Interviewer: The target is an archaeal TIGR04076 family protein: MVSFRITVVKVFEPKDVIGKDFIRTNGEPIPKCPFLEETQKFLVDEMLTQPEGFCPHAWYGIFKEIWMLRNGNGYPDWTGENTLFATCPDGIRPVCFKIEKLDHK

The starting antibody Fv, numbered sequentially along each chain, is: VH: QVQLVQSGAEVKKPGASVKVSCKGSGYTFTEYFIHWVRQAPGQRLEWIGEIDPQVVKNYYNQKFKGRVTLTVDISASTAYMELSSLRSEDTAVYYCAREDKELPAFDIWGQGTLVTVSS VL: DVVMTQSPLSLPVTPGEPASISCRSSQSFKNPIQLLFFNWYLQKPGQSPQLLIYGVSNRASGVPDRFSGSGSGTDFTLKISRVEAEDVGVYYCMQSLNNRPTFGQGTKVEIK

Computed backbone of the complex, before any changes:
Amino acid sequence: MVSFRITVVKVFEPKDVIGKDFIRTNGEPIPKCPFLEETQKFLVDEMLTQPEGFCPHAWYGIFKEIWMLRNGNGYPDWTGENTLFATCPDGIRPVCFKIEKLDHK
Amino acid sequence: QVQLVQSGAEVKKPGASVKVSCKGSGYTFTEYFIHWVRQAPGQRLEWIGEIDPQVVKNYYNQKFKGRVTLTVDISASTAYMELSSLRSEDTAVYYCAREDKELPAFDIWGQGTLVTVSS
Amino acid sequence: DVVMTQSPLSLPVTPGEPASISCRSSQSFKNPIQLLFFNWYLQKPGQSPQLLIYGVSNRASGVPDRFSGSGSGTDFTLKISRVEAEDVGVYYCMQSLNNRPTFGQGTKVEIK
């Protein structure tokens, strides 16, 4: 049974955040996230299992929003009862997700 | 009734561009992804790209990147596909399709738009 | 890209007889959630495609119970228990794992 859909909305690069590339200590620029693509979709079961192929750090960063949506009414005056936007914890190249609570018909 | 209605057939010369429209009705347009799929004569269905009307984000098949642009006009409940630098190989029927809200499947399809590219 | 390979590509049938179409994926579907990303479509002559089976085995609204789907891993099957004249058309499997939908070549079912 599917409880949530997570959609990748935006994959930021360091230049989107700080206006330029950030050079690692090894001399290479930090790339955008190589694991997630915009519009990519993940389905979450009713046990709230991390979806196959989902980044563990991103899962950690958004799980609290998923838990809150499951057990509450979201923020009706913000993004509504069933929808939230959240980011992974990577502050220099974040990935933004849309999290949607699904109604089974 | 939920439906997607596409613009009419187009005849184009190589190097030109085409813009196909897809108007959704009978449902809340911004709640569903729109995909574009084409079918050349005698060939399999080929996915072109998708757009999320709610946040106006799109994703393209790399084969078409640089030549395709997907857009939406939310007030008109209409999606558009523009394909540029047309070649004879782009002759195909172009479909729009709606992705179901809960399942990753295309539950509603437009009637198709024939685009013919000939000199 | 995930390659979807259908067999047979042409399937002439006698009305009332069963039909079976197979689809093989180059990427394995590893769990029940991934199976939701496998679907079958029917394109009747002169029409756009229509959703037939979603999530491997679930009939779309209005699809008769003579249609059934099964499979797991890399191998999937669509069966028609008793073919009727209205079932003619091209059948396509589709996968949408990894946010890049790909279709099989199609299986043309026609009355012989």

Designer: Every structure and outcome here is a computed prediction, with no binding measurement behind it.

Interviewer: With H: and L: marking the antibody's chains and target residues unprefixed, what do H:Glu31→Val and H:Tyr59→Asp do together?

Designer: They are predicted to destabilize the complex, so the start remains the parent, the best design so far. There, H:Glu31 in CDR-H1 only grazes Arg5, while H:Tyr59 in CDR-H2 hydrogen-bonds to Glu37 and rests against Thr39. The variant cannot be placed reliably. A short, acidic aspartate may be a poor neighbor for Glu37, but either replacement could be responsible.

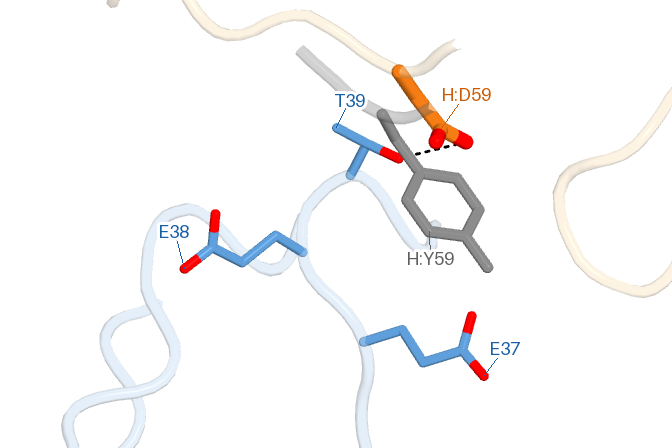
H:Tyr59→Asp near Glu37, Glu38 and Thr39, with the old side chain gray, the new one orange and target residues blue. These views use one predicted model apiece and draw its polar contacts as dashes; the text goes by what most predictions agree on, which may be fewer bonds.

Interviewer: What about L:Lys30→Thr in CDR-L1?

Designer: It is computed to be unfavorable and is dropped. The lysine just reaches Glu52, and the threonine design has no dependable pose. So light a contact explains little, although losing a positive charge near that glutamate may matter.

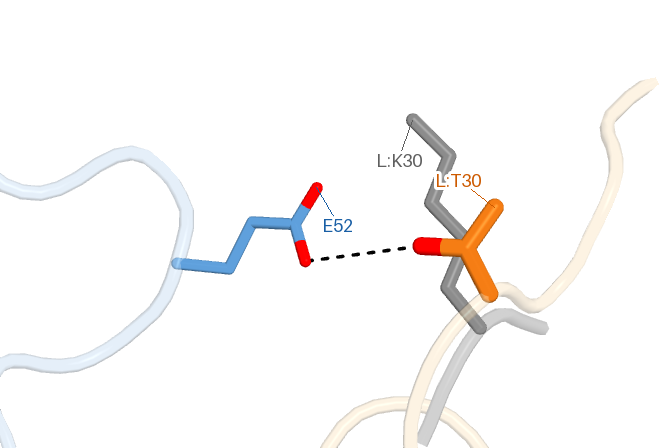
L:Lys30→Thr beside the target's Glu52.

Interviewer: And H:Glu99→Tyr in CDR-H3?

Designer: The predicted effect is negative, so glutamate stays. It lies against Lys41 and forms a salt bridge with it. The tyrosine's placement is uncertain, but a neutral ring cannot supply that charge pairing, which probably accounts for the loss.

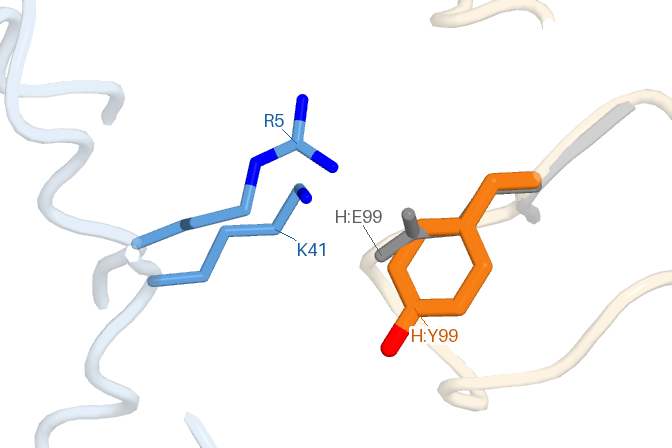
H:Glu99→Tyr laid onto the parent's pose, with Arg5 and Lys41.

Interviewer: How does H:Gln54→Glu fare with L:Leu36→His?

Designer: The pair is predicted to stabilize the complex, and this design becomes the parent. In CDR-H2, glutamine's hydrogen bond to Lys98 becomes a salt bridge. In CDR-L1, histidine keeps leucine's contact with Leu43 and also reaches Val2. Either the charge pairing or the wider packing could help.

Elsewhere, H:Phe33 gains contact with Thr39 and H:Lys57 with Glu38, while H:Glu102 approaches the similarly charged Asp103. H:Val55 leaves Phe85, and H:Asp52 loses its own salt bridge to Lys98, so that lysine effectively changes partners.

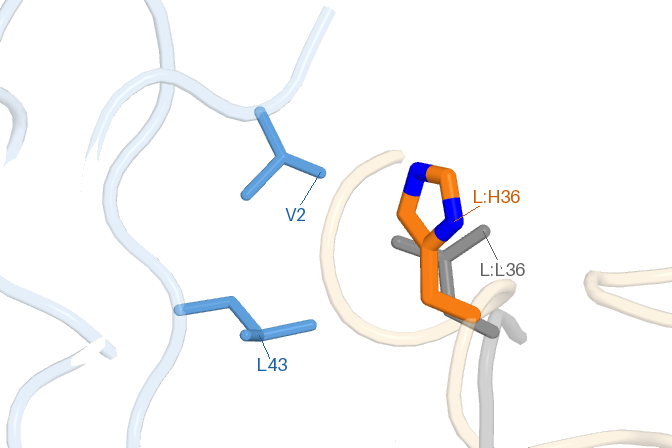
L:Leu36→His with the target's Val2 and Leu43.

Interviewer: What happens with H:Lys57→Tyr and L:Phe37→Val?

Designer: They are computed to be strongly unfavorable, and neither is kept. H:Lys57 sits near the positive Lys10 but lies along Glu38 in a salt bridge, and L:Phe37 leans on Leu43. No trustworthy pose emerges for the variant. Tyrosine removes a charge and valine shrinks a hydrophobic side chain, so both could contribute.

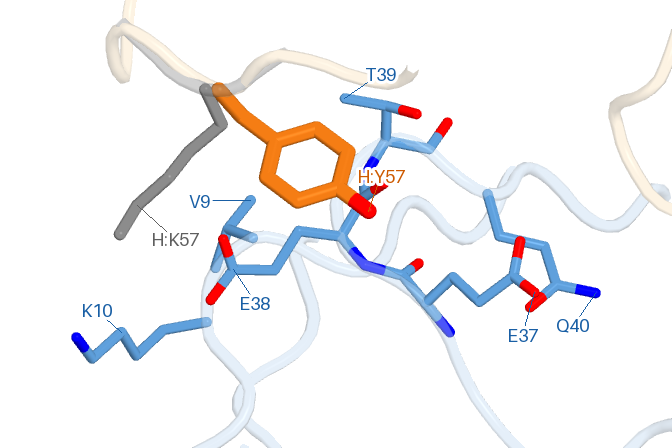
H:Lys57→Tyr superimposed on the parent's pose, near Val9, Lys10 and Glu37 through Gln40.

Interviewer: What about H:Asp52→Asn in CDR-H2?

Designer: The predicted effect is positive, making this the new parent. The aspartate has no steady target contact by now, whereas asparagine brushes Thr7, Val9 and Thr39. Those touches are too faint to explain much. Possibly a neutral amide suits this uncharged patch better than an unpaired carboxylate of similar size.

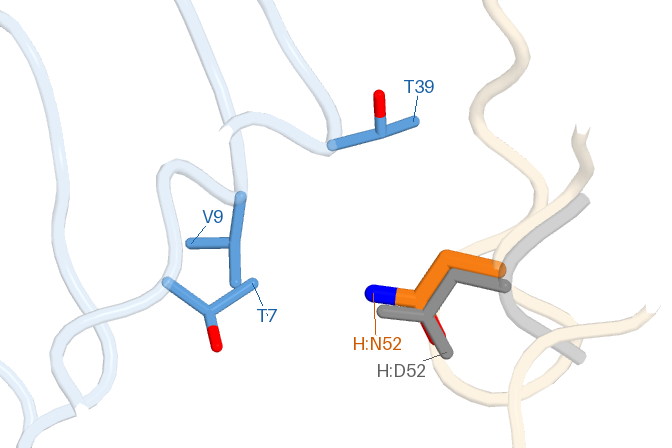
H:Asp52→Asn facing Thr7, Val9 and Thr39.

Interviewer: And H:Glu50→Trp, in the same CDR?

Designer: That is predicted to destabilize the complex severely, so the parent stands. Glutamate touches and hydrogen-bonds to Thr39 while forming a salt bridge with Lys41. Tryptophan leaves the pose unresolved. It cannot pair with the charge, and its bulk may crowd the site.

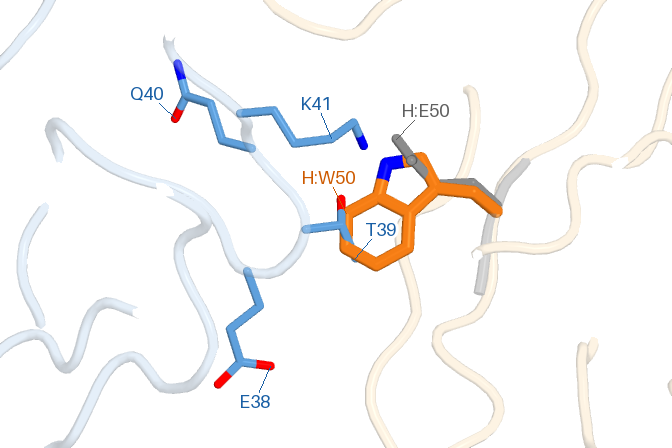
H:Glu50→Trp laid onto the parent's pose, beside Glu38, Thr39, Gln40 and Lys41.

Interviewer: What does H:Phe33→Asn do in CDR-H1?

Designer: It has a large negative predicted effect and is discarded. The phenyl ring lies across Thr7, Thr39 and Lys41, while asparagine only skims Lys41. The ring likely covers the threonine methyl groups and the lysine's hydrocarbon stem, which a small polar group cannot do.

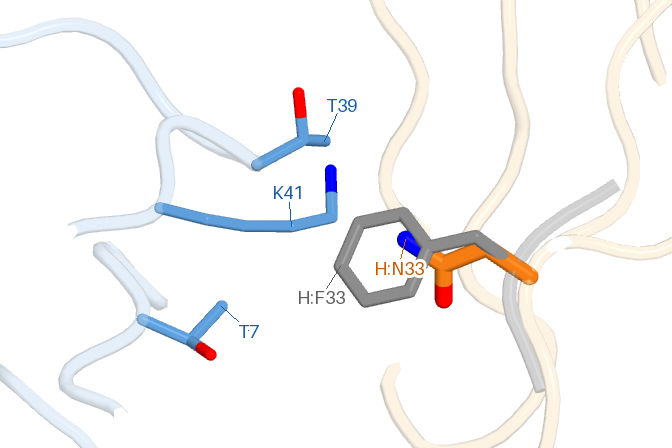
H:Phe33→Asn with Thr7, Thr39 and Lys41.

Interviewer: And H:Phe33→Leu?

Designer: It too is computed to be strongly unfavorable, so phenylalanine stays. The ring's contacts give way to an uncertain pose. Since leucine is also nonpolar, hydrophobicity alone seems insufficient, and the ring's size or flatness may matter.

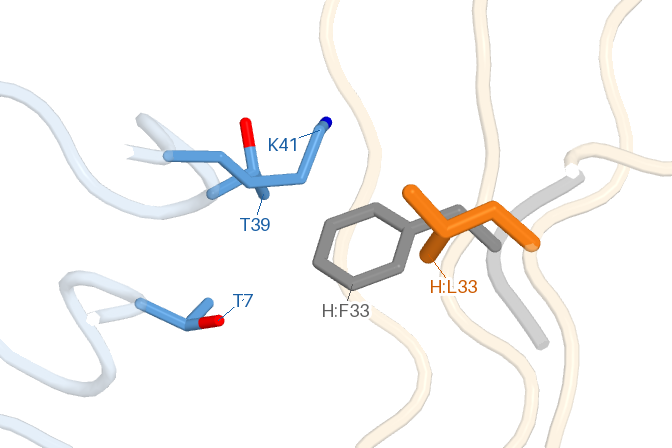
H:Phe33→Leu with Thr7, Thr39 and Lys41.

Interviewer: How about H:Lys57→Trp with H:Lys101→Glu?

Designer: Together they are predicted to destabilize the complex greatly and are not carried forward. In the parent, H:Lys57 pairs with Glu38, and H:Lys101 in CDR-H3 makes a backbone hydrogen bond to Arg5. The variant has no reliable placement, and this design alone cannot apportion the loss.

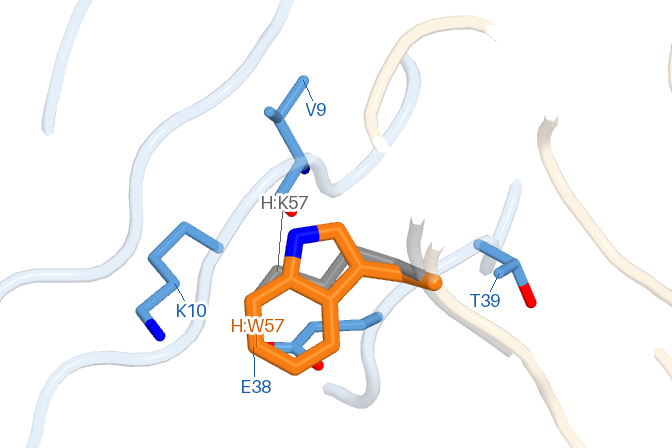
H:Lys57→Trp among Val9, Lys10, Glu38 and Thr39.

Interviewer: What comes of H:Asn52→His?

Designer: The predicted effect is strongly negative, and asparagine remains. It sits just within reach of Thr7, Val9 and Thr39, whereas histidine's contacts cannot be assigned. With aspartate also ranking below asparagine, the position appears to prefer something both small and neutral.

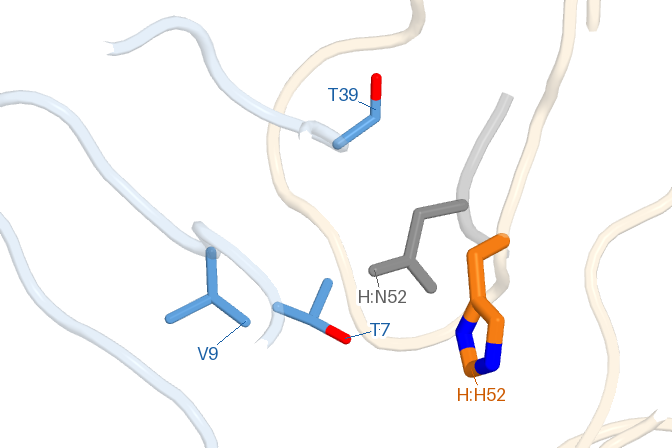
H:Asn52→His near Thr7, Val9 and Thr39.

Interviewer: And H:Glu50→Tyr combined with H:Tyr59→Phe?

Designer: That design is computed to be highly unfavorable, leaving the parent in place. H:Glu50 engages Thr39 and Lys41, and H:Tyr59 now rests on Glu37 and Thr39. The variant's arrangement is unclear. Losing the glutamate is the likelier cause, given the tryptophan result there, but removing the hydroxyl of H:Tyr59 may also cost something.

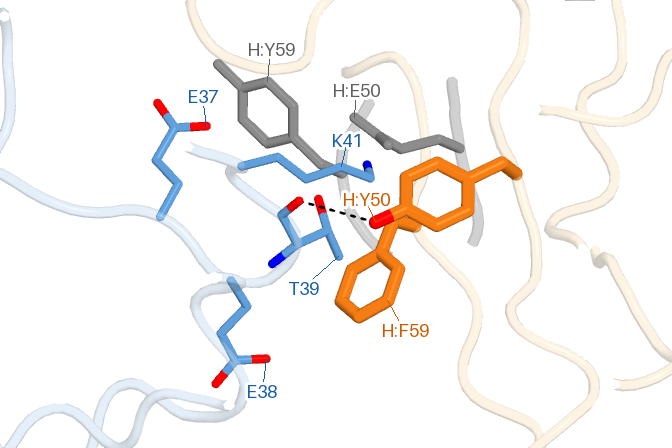
H:Glu50→Tyr and H:Tyr59→Phe with Glu37, Glu38, Thr39 and Lys41.

Interviewer: What does H:Lys57→Trp do alone?

Designer: It is predicted to destabilize the complex sharply, so lysine is retained. No convincing pose results, and tryptophan cannot reproduce the salt bridge to Glu38. That pairing may outweigh any repulsion from Lys10, or a large ring may simply not fit.

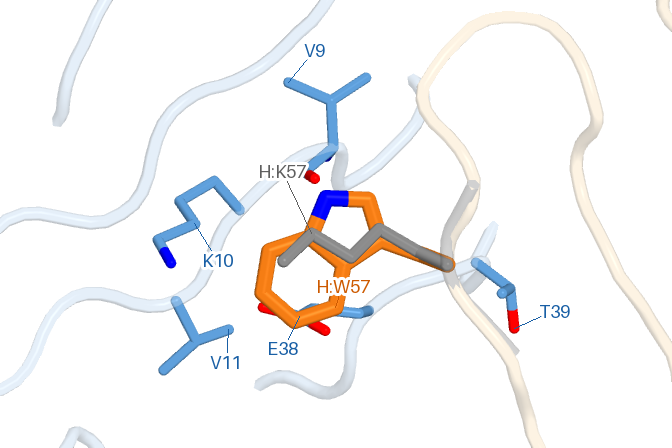
H:Lys57→Trp overlaid on the parent's pose, near Val9, Lys10, Val11, Glu38 and Thr39.

Interviewer: And H:Lys101→Glu alone?

Designer: The predicted effect is about neutral, and the parent is unchanged. Both residues make the same backbone hydrogen bond to Arg5, which is presumably why reversing the side chain's charge matters so little. This points to H:Lys57→Trp as the source of the loss when the two are combined.

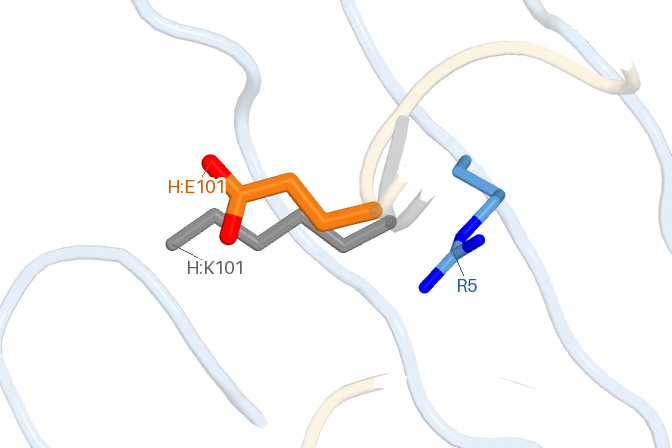
H:Lys101→Glu beside the target's Arg5.

Interviewer: What about H:Tyr59→Arg with L:Ile33→Val?

Designer: The combination is computed to be favorable, and both are kept. Tyrosine rests against Glu37 and Thr39; arginine stays against Glu37 and hydrogen-bonds to Thr39. In CDR-L1, valine touches Val2, Leu43 and Asp45 just as isoleucine does. Meanwhile, L:Asn99 in CDR-L3 trades its hydrogen bond to Thr39 for one to the backbone of Lys41 and settles against that residue. Arginine may suit the acidic neighborhood, though no salt bridge appears and neither replacement can be credited separately.

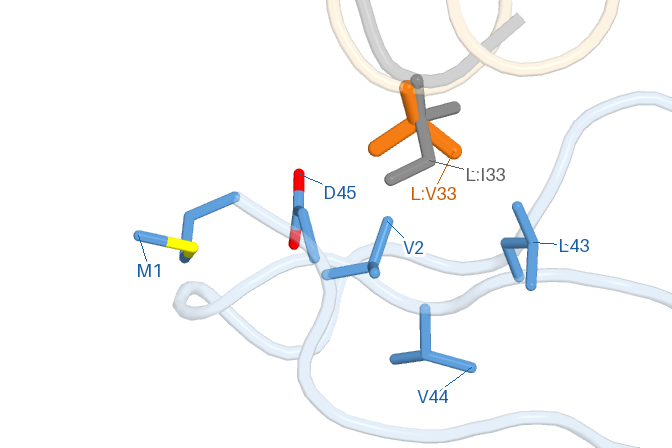
L:Ile33→Val with Met1, Val2, Leu43, Val44 and Asp45.

Interviewer: Which design ranks highest overall?

Designer: The one carrying H:Asp52→Asn, H:Gln54→Glu, H:Tyr59→Arg, L:Ile33→Val and L:Leu36→His. It is computed to be far more favorable than the start, with moderate confidence in its interface. Its sequence is: VH: QVQLVQSGAEVKKPGASVKVSCKGSGYTFTEYFIHWVRQAPGQRLEWIGEINPEVVKNRYNQKFKGRVTLTVDISASTAYMELSSLRSEDTAVYYCAREDKELPAFDIWGQGTLVTVSS VL: DVVMTQSPLSLPVTPGEPASISCRSSQSFKNPVQLHFFNWYLQKPGQSPQLLIYGVSNRASGVPDRFSGSGSGTDFTLKISRVEAEDVGVYYCMQSLNNRPTFGQGTKVEIK

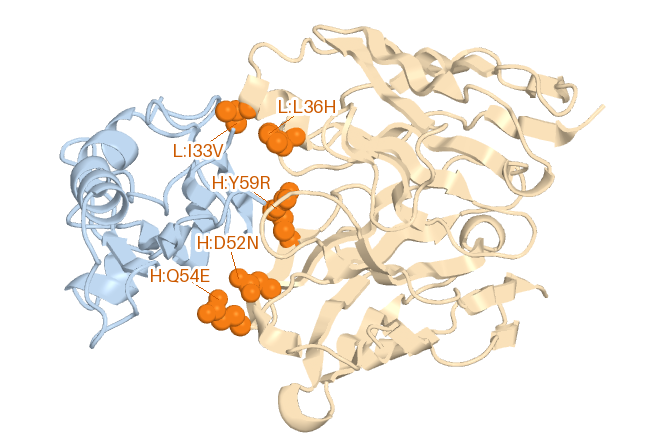
The whole final complex, with the target pale blue, the binder pale orange and side chains that differ from the start as orange spheres.

Interviewer: What does this target want from a binder?

Designer: The predictions favor matched charges around an aromatic contact. H:Glu50 and H:Glu99 pair with Lys41, H:Lys57 pairs with Glu38, and H:Phe33 covers Thr7, Thr39 and Lys41. They also favor the small, neutral H:Asn52 and the positive L:Lys30, which forms a salt bridge with Glu52 in the final complex.

Support is less direct, coming only from paired replacements, for H:Glu54 at Lys98, H:Arg59 at Glu37 and Thr39, and the packing of L:Val33, L:His36 and L:Phe37 around Leu43. H:Lys101, which acts through its backbone, tolerates either charge. The predictions argue against putting bulky aromatics in place of H:Glu50, H:Lys57 or H:Glu99, shrinking H:Phe33, or enlarging H:Asn52.